The target is a sulfurtransferase TusA family protein from Candidatus Rokubacteria bacterium.

Target sequence: MPGADLKLDCVGLFCPMPVLKTREAMRRLEPGQILEMTSDDPASEADVRSWTTRTGNELMEIDRNGATFRFLIRKAR

Starting nanobody binder, numbered sequentially along the chain: QVQLVESGGGLVQAGGSLRLSCAASGSISSNNTTGWYRQAPGKERELVAAILPEGDIYYADSVKGRFTISRDNAKNTVYLQMNSLKPEDTAVYYCNFMSDTLTGGYIRNRAYWGKGTPVTVSS

Predicted starting complex, target first:
Amino acid sequence: MPGADLKLDCVGLFCPMPVLKTREAMRRLEPGQILEMTSDDPASEADVRSWTTRTGNELMEIDRNGATFRFLIRKAR
Amino acid sequence: QVQLVESGGGLVQAGGSLRLSCAASGSISSNNTTGWYRQAPGKERELVAAILPEGDIYYADSVKGRFTISRDNAKNTVYLQMNSLKPEDTAVYYCNFMSDTLTGGYIRNRAYWGKGTPVTVSS
């Protein structure tokens, strides 16, 4: 499992803020680099899937532990 | 300690305007996200508007064209100008500041919330 180049903690944030923060964090990455984002907002899985589909970024993994989601997202070119 | 002081709420007739203010006191980093949420009785909390650190602005579809968010960096204050108010805008409005820090490849958000200011829009 590839490690992340940047980790973003969105626990405690409400829809749509986790995705807005994800977009902002991606600006710090080069194409091919990986963001790990964590969130406990129930809407995050749907929001992240929609955002990655719309932007072409690769959703590599979603893990869930209780109410917490962990996403690995690779920045597209 | 960070304290948020909200003001400007109240009772207003439909079609009217209100300006909400939220001043942050204490130590907050200059790299912050700020915004307004609202919660009406029986509904979930909703992000109304936000300003992100690089200046991107978000508005909920229900308020676009009617509400304007702005901030005064020197006063660490965020404003919400609410025009053309409708009864469905009735809610408690909450100010939110988020301080972002980046250390060793890890971005941590620290959020601060106001107590809320009620807004009632009568028909």

All structures and outcomes are computed rather than measured, with each effect derived by comparing predicted interfaces.

## Candidate 1: P53Y

With P53Y, predicted binding is on par with the parent, which for now is the starting design. The CDR2 proline rests against target E24. Tyrosine keeps that contact and adds a backbone hydrogen bond, while binder E54 also settles against E24. The added contacts bring no clear benefit, and the parent stays.

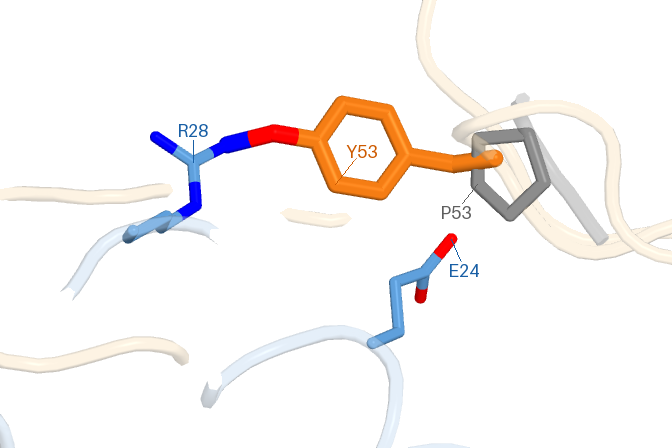
P53Y near target E24 and R28, with the old side chain gray, the new one orange and target residues blue. In every panel, a dashed line is a polar contact in that particular model; some don't hold up in repeat predictions, and the text doesn't count them.

## Candidate 2: Y58A+G105V

Here Y58A+G105V keeps predicted binding steady. In CDR2, alanine gives up the tyrosine's packing on target P16 and only grazes L20, which binder L52 also leaves. In CDR3, valine retains the backbone hydrogen bond to target K7 and reaches D5. A loss and a gain may cancel, or both may be minor. Neither mutation is kept.

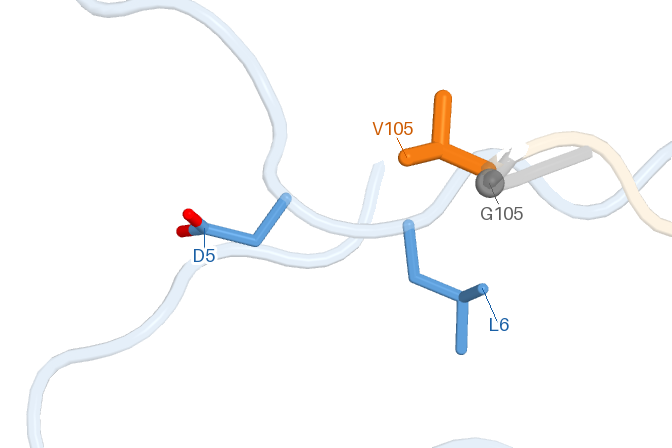
G105V beside target D5 and L6.

## Candidate 3: I107F

I107F is predicted to make the nanobody bind worse and is dropped. This CDR3 isoleucine lies against target L6 and L8, while its backbone pairs with K7 and D9 as neighboring strands do. Phenylalanine keeps all this and also reaches target A25 and R28, so no lost contact explains the decline. The ring may be too bulky.

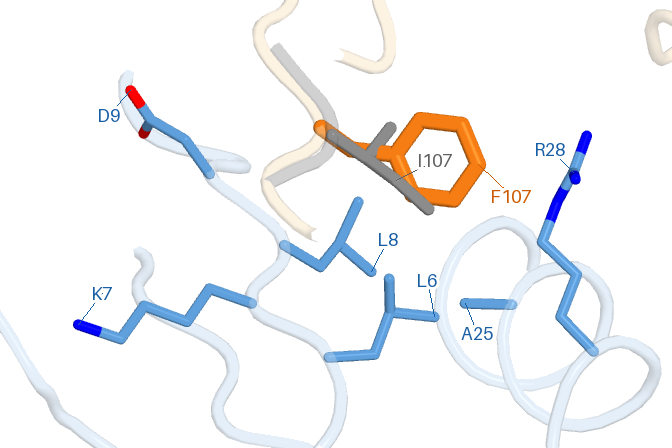
I107F among target L6, K7, L8, D9, A25 and R28.

## Candidate 4: Y106P

With Y106P, the binder is expected to be looser than the parent, which stays. The CDR3 tyrosine touches target K7 and D9 and hydrogen bonds to D9. The proline variant cannot be placed reliably, so its contacts are unknown. Proline lacks an amide hydrogen and restricts the backbone, which could disturb the strand pairing on either side.

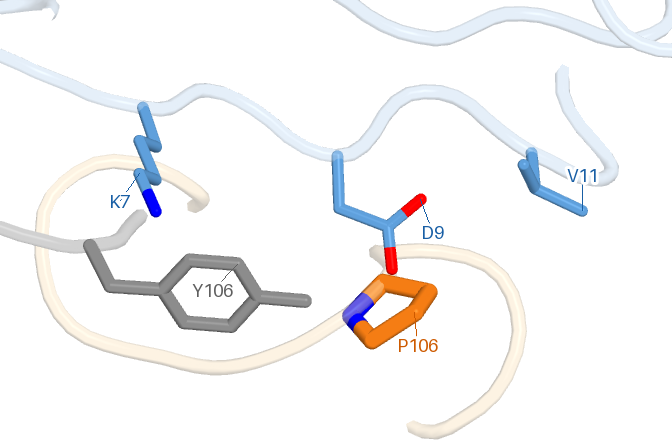
Y106P laid onto the parent's pose, near target K7, D9 and V11.

## Candidate 5: A111P

Here A111P raises predicted binding and becomes part of the parent. The CDR3 alanine has no consistent contact with the target, and proline only brushes target L13. So light a touch hardly explains the gain. Proline's rigidity may instead help hold this part of the loop in its bound shape.

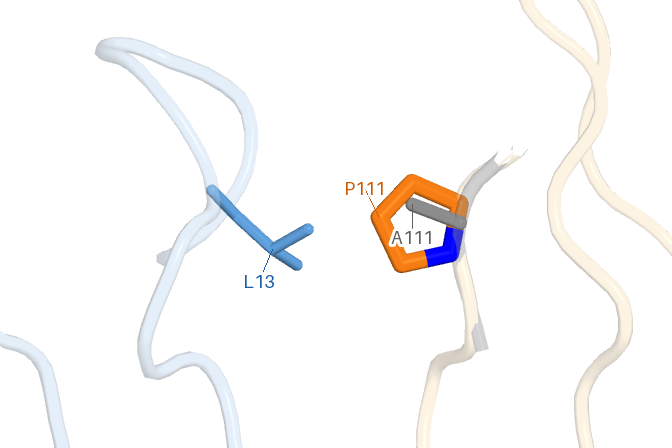
A111P beside target L13.

## Candidate 6: L52N

L52N makes the nanobody a worse binder in the prediction, so leucine stays. This CDR2 side chain lies across target L20 and E24. Asparagine trades that packing for a hydrogen bond to E24, and binder P53 loses its contact there too. A polar bond that competes with water probably cannot repay the loss of nonpolar packing.

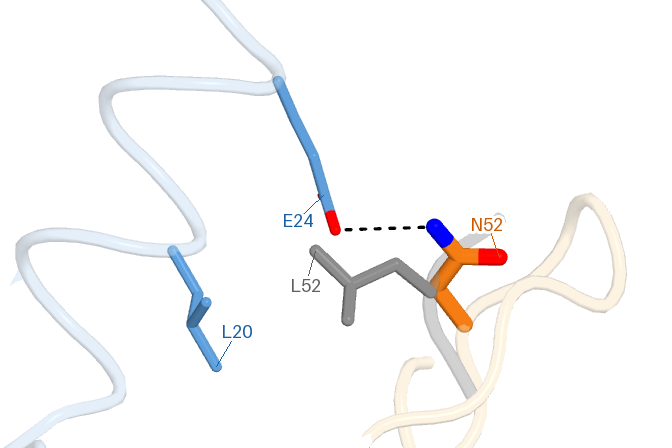
L52N beside target L20 and E24.

## Candidate 7: I107F

With I107F, now tried alongside the inherited P111, the binder is predicted to be far looser than the parent. Backbone pairing with target K7 and D9 survives, as does packing on L8, but the ring leaves L6 and meets R28. Binder framework residue R45 also loses target F14. A poor fit on both parents suggests that the ring's shape is unsuitable, and isoleucine stays.

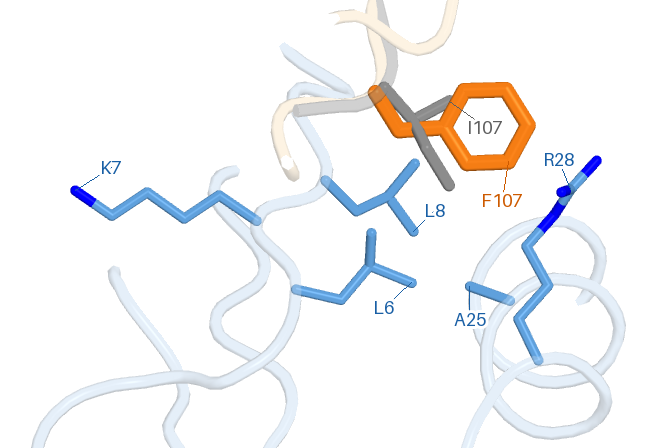
I107F among target L6, K7, L8, A25 and R28.

## Candidate 8: Y106T

Here Y106T raises modelled binding and is carried forward. Threonine still rests on target K7 but gives up the tyrosine's contacts with D9, and binder L102 leaves target R28. These losses do not explain a gain. Unlike proline, however, beta-branched threonine favors an extended strand, which may support the pairing in this part of CDR3.

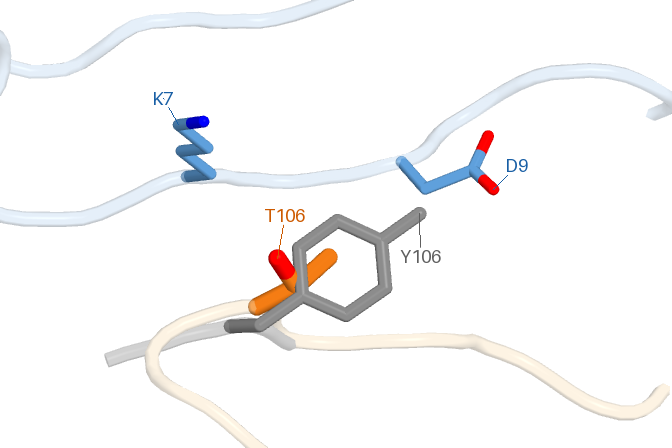
Y106T beside target K7 and D9.

## Candidate 9: D56N

D56N makes no clear difference to predicted binding and is not kept. The CDR2 aspartate forms salt bridges with target R23 and R27, whereas neutral asparagine only skims E24 and R27. Those bridges apparently contribute little overall, perhaps because water satisfies the charges nearly as well.

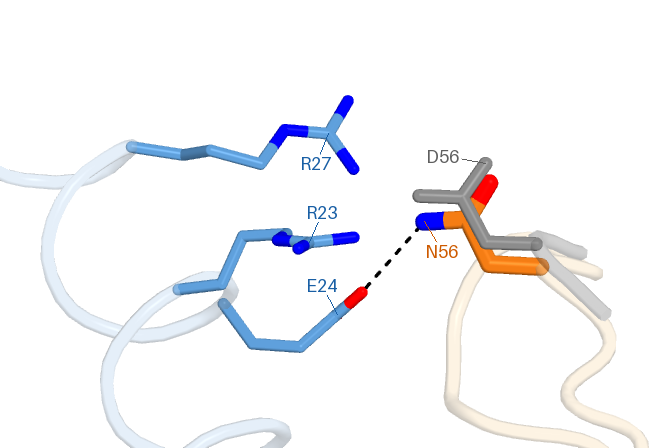
D56N near target R23, E24 and R27.

## Candidate 10: D100W

With D100W, the modelled binder is looser than the parent, and the mutation is discarded. The CDR3 aspartate forms a salt bridge with target K21, though it also sits near the like charge of E24. Tryptophan removes both interactions and leans on target R28. Depriving K21 of a polar partner may cost more than the new packing returns.

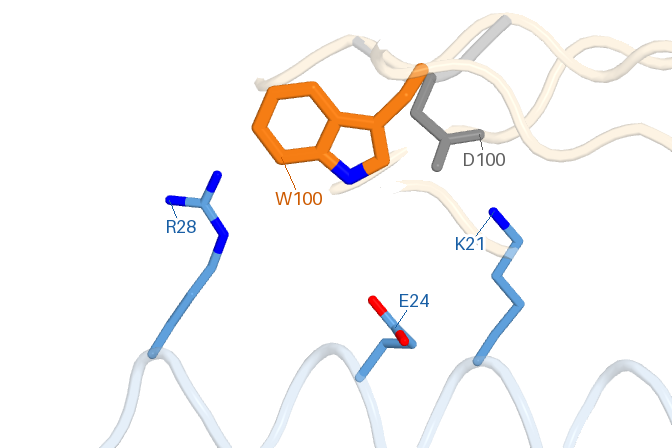
D100W near target K21, E24 and R28.

## Candidate 11: M98I

Here M98I raises predicted binding and joins the parent. Isoleucine keeps this CDR3 position against target L13 and M17 and adds K21. Binder Y37 gains a hydrogen bond to the backbone of target F14, and binder P111 settles onto L13. A branched, less flexible side chain plausibly fits this hydrophobic patch more snugly.

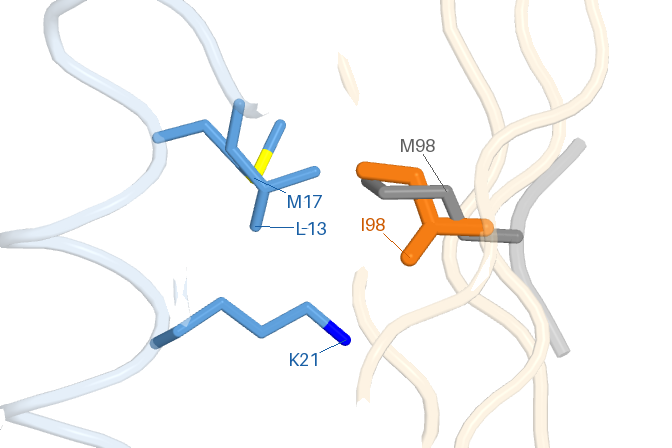
M98I against target L13, M17 and K21.

## Candidate 12: P53S+D100T

P53S+D100T is expected to make the nanobody bind better, and both mutations are kept. In CDR2, serine replaces proline's packing on target E24 with backbone and side-chain hydrogen bonds. In CDR3, threonine exchanges the salt bridge to target K21 for a hydrogen bond and removes the negative charge near E24. Binder L47 loses a contact with target M17. Added bonding and reduced repulsion could each help, but neither mutation is tested alone.

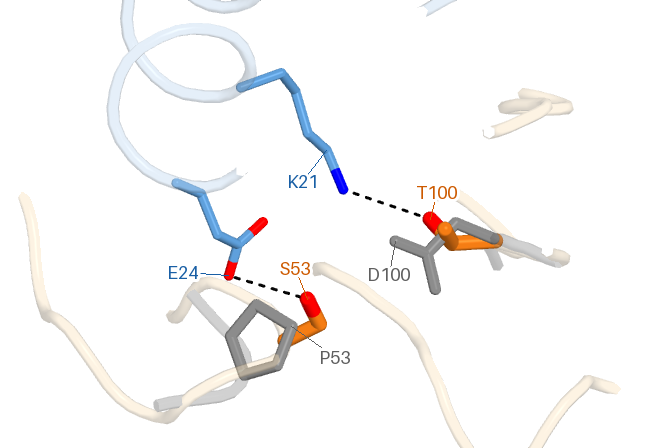
P53S+D100T beside target K21 and E24.

## Candidate 13: E54G

With E54G, computed binding is level with the parent, which is retained. The CDR2 glutamate forms a salt bridge with target R27 but also presses against the like-charged E24. Glycine keeps only the backbone hydrogen bond to E24, while binder S53 loses its own. Removing an attraction and a repulsion together may leave little net change.

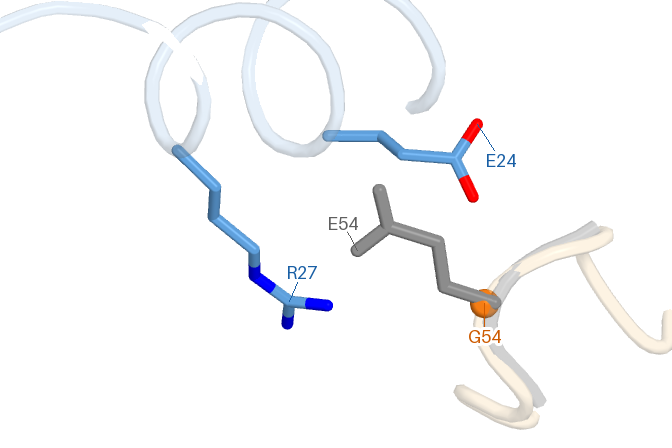
E54G near target E24 and R27.

## Candidate 14: E54P

Here E54P leaves predicted binding about the same and is not adopted. Proline loses the glutamate's contacts with target E24 and R27, and binder L52 and S53 let go of E24 as well. Binder D56 gains a salt bridge to target R23. That may compensate, or this stretch of CDR2 may simply contribute little.

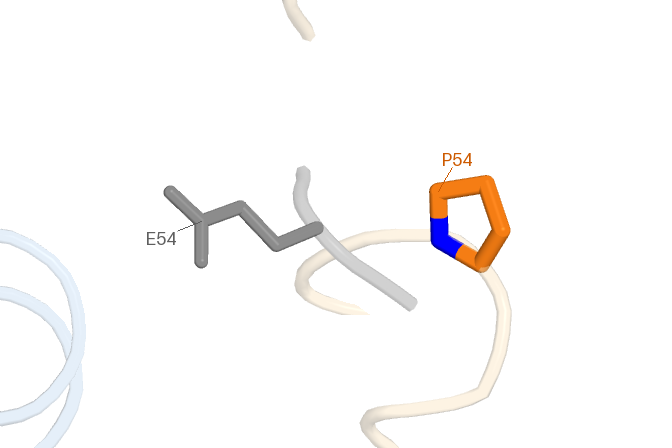
E54P with the old binder laid onto the new pose, and no target residue close enough to draw.

## Candidate 15: E54D+N109Y

E54D+N109Y makes predicted binding worse, and neither mutation is kept. Aspartate preserves most of the glutamate's interactions, including the bridge to target R27. In CDR3, tyrosine adds packing on target L8 and C10 and bonds backbone to backbone with D9, but loses asparagine's hydrogen bond to K21.

Other contacts shift too: binder S53 moves a hydrogen bond from target E24 to K21, and binder I98 leaves K21. Since position 54 tolerates glycine and proline, the bulky tyrosine is the likelier cause, though it is not isolated.

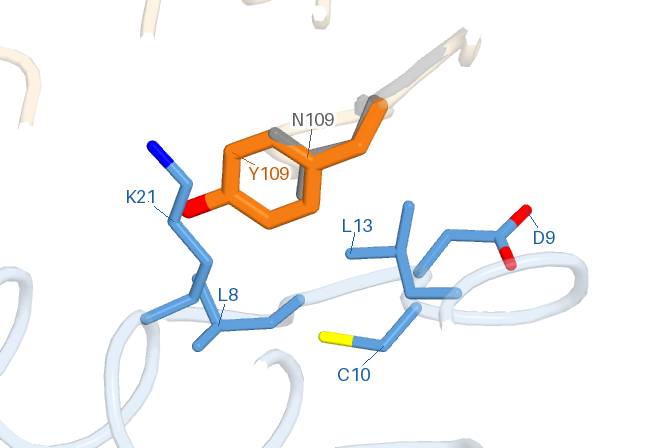
N109Y among target L8, D9, C10, L13 and K21.

## Candidate 16: I107L

With I107L, the binder is expected to match the parent, so isoleucine remains. Leucine preserves packing on target L6 and L8 and backbone pairing with K7 and D9. It also reaches target R28, while binder L47 regains M17. The site seems to accept an aliphatic side chain of the same size more readily than an aromatic ring.

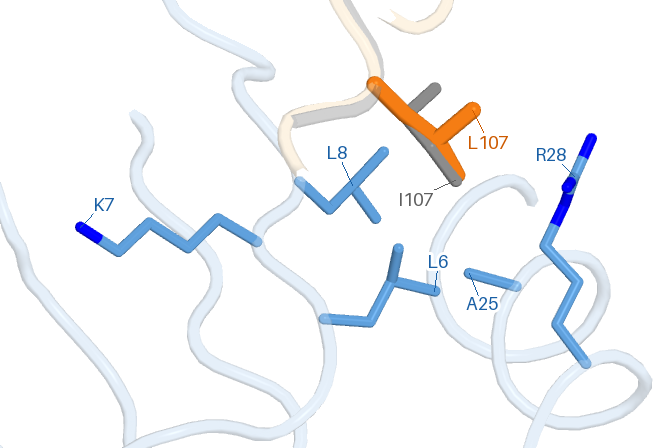
I107L among target L6, K7, L8, A25 and R28.

## Candidate 17: I98D

Here I98D lowers predicted binding and is dropped. Aspartate forms a salt bridge with target K21 but abandons isoleucine's packing on L13, M17 and K21. Binder Y37 also loses its hydrogen bond to target F14. Placing a charge against a hydrophobic patch probably costs more than the bridge supplies.

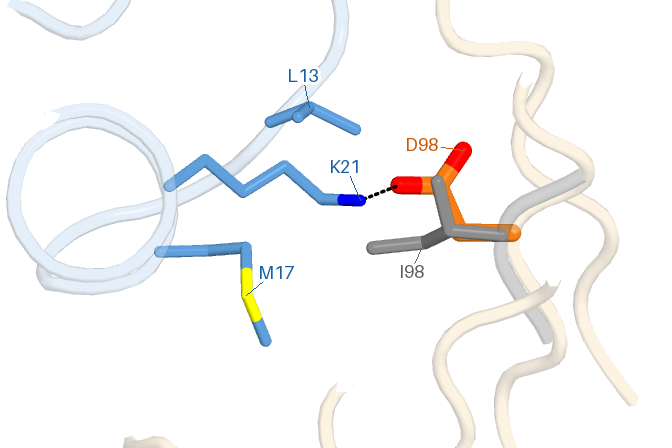
I98D near target L13, M17 and K21.

## Candidate 18: S53H

S53H is predicted to leave the nanobody binding much as before, and serine stays. Histidine still hydrogen bonds to target E24 and replaces serine's backbone bond with packing, while binder E54 gains a salt bridge to target R28. As with tyrosine earlier, this CDR2 position appears to accommodate a ring without benefiting from it.

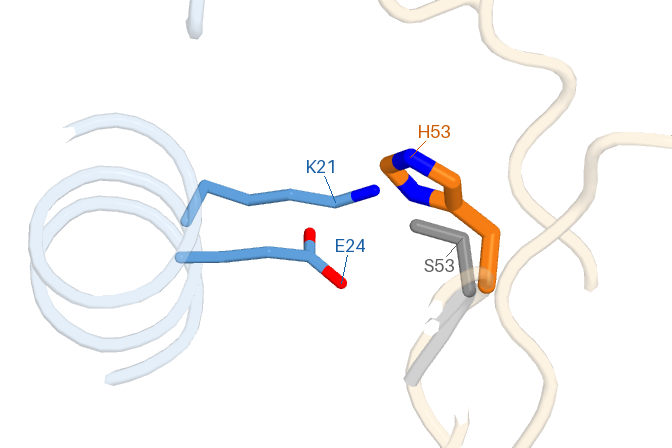
S53H beside target K21 and E24.

## What this target wants

The best design carries P53S+M98I+D100T+Y106T+A111P. It is predicted to bind far better than the start, and its interface is modelled with confidence.

Final sequence: QVQLVESGGGLVQAGGSLRLSCAASGSISSNNTTGWYRQAPGKERELVAAILSEGDIYYADSVKGRFTISRDNAKNTVYLQMNSLKPEDTAVYYCNFISTTLTGGTIRNRPYWGKGTPVTVSS

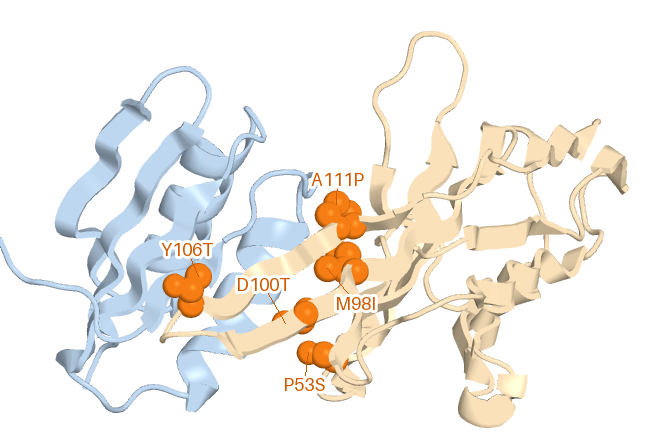
The final complex, with the target pale blue, the binder pale orange and side chains that differ from the start as orange spheres.

The predictions favor a CDR3 that pairs with the target's strand at K7 and D9 through the backbone of binder positions 105 and 107. They prefer threonine at 106, isoleucine or leucine at 107, and proline at 111. They also favor nonpolar packing, with binder I98 on target L13 and M17 and binder L52 on target L20. Framework residues Y37, R45 and W113 surround target F14, although no candidate tests them.

Near target K21, the favored design offers small, neutral hydrogen-bonding partners in T33, T100 and N109. Binder positions 53, 54 and 56 are more permissive, and the salt bridges from the latter two appear individually dispensable.

The predictions disfavor phenylalanine at binder position 107, proline at 106, tryptophan at 100, aspartate at 98, asparagine at 52 and possibly tyrosine at 109. Overall, they reward compact side chains that preserve strand pairing and hydrophobic fit over larger ones that merely touch more of the target.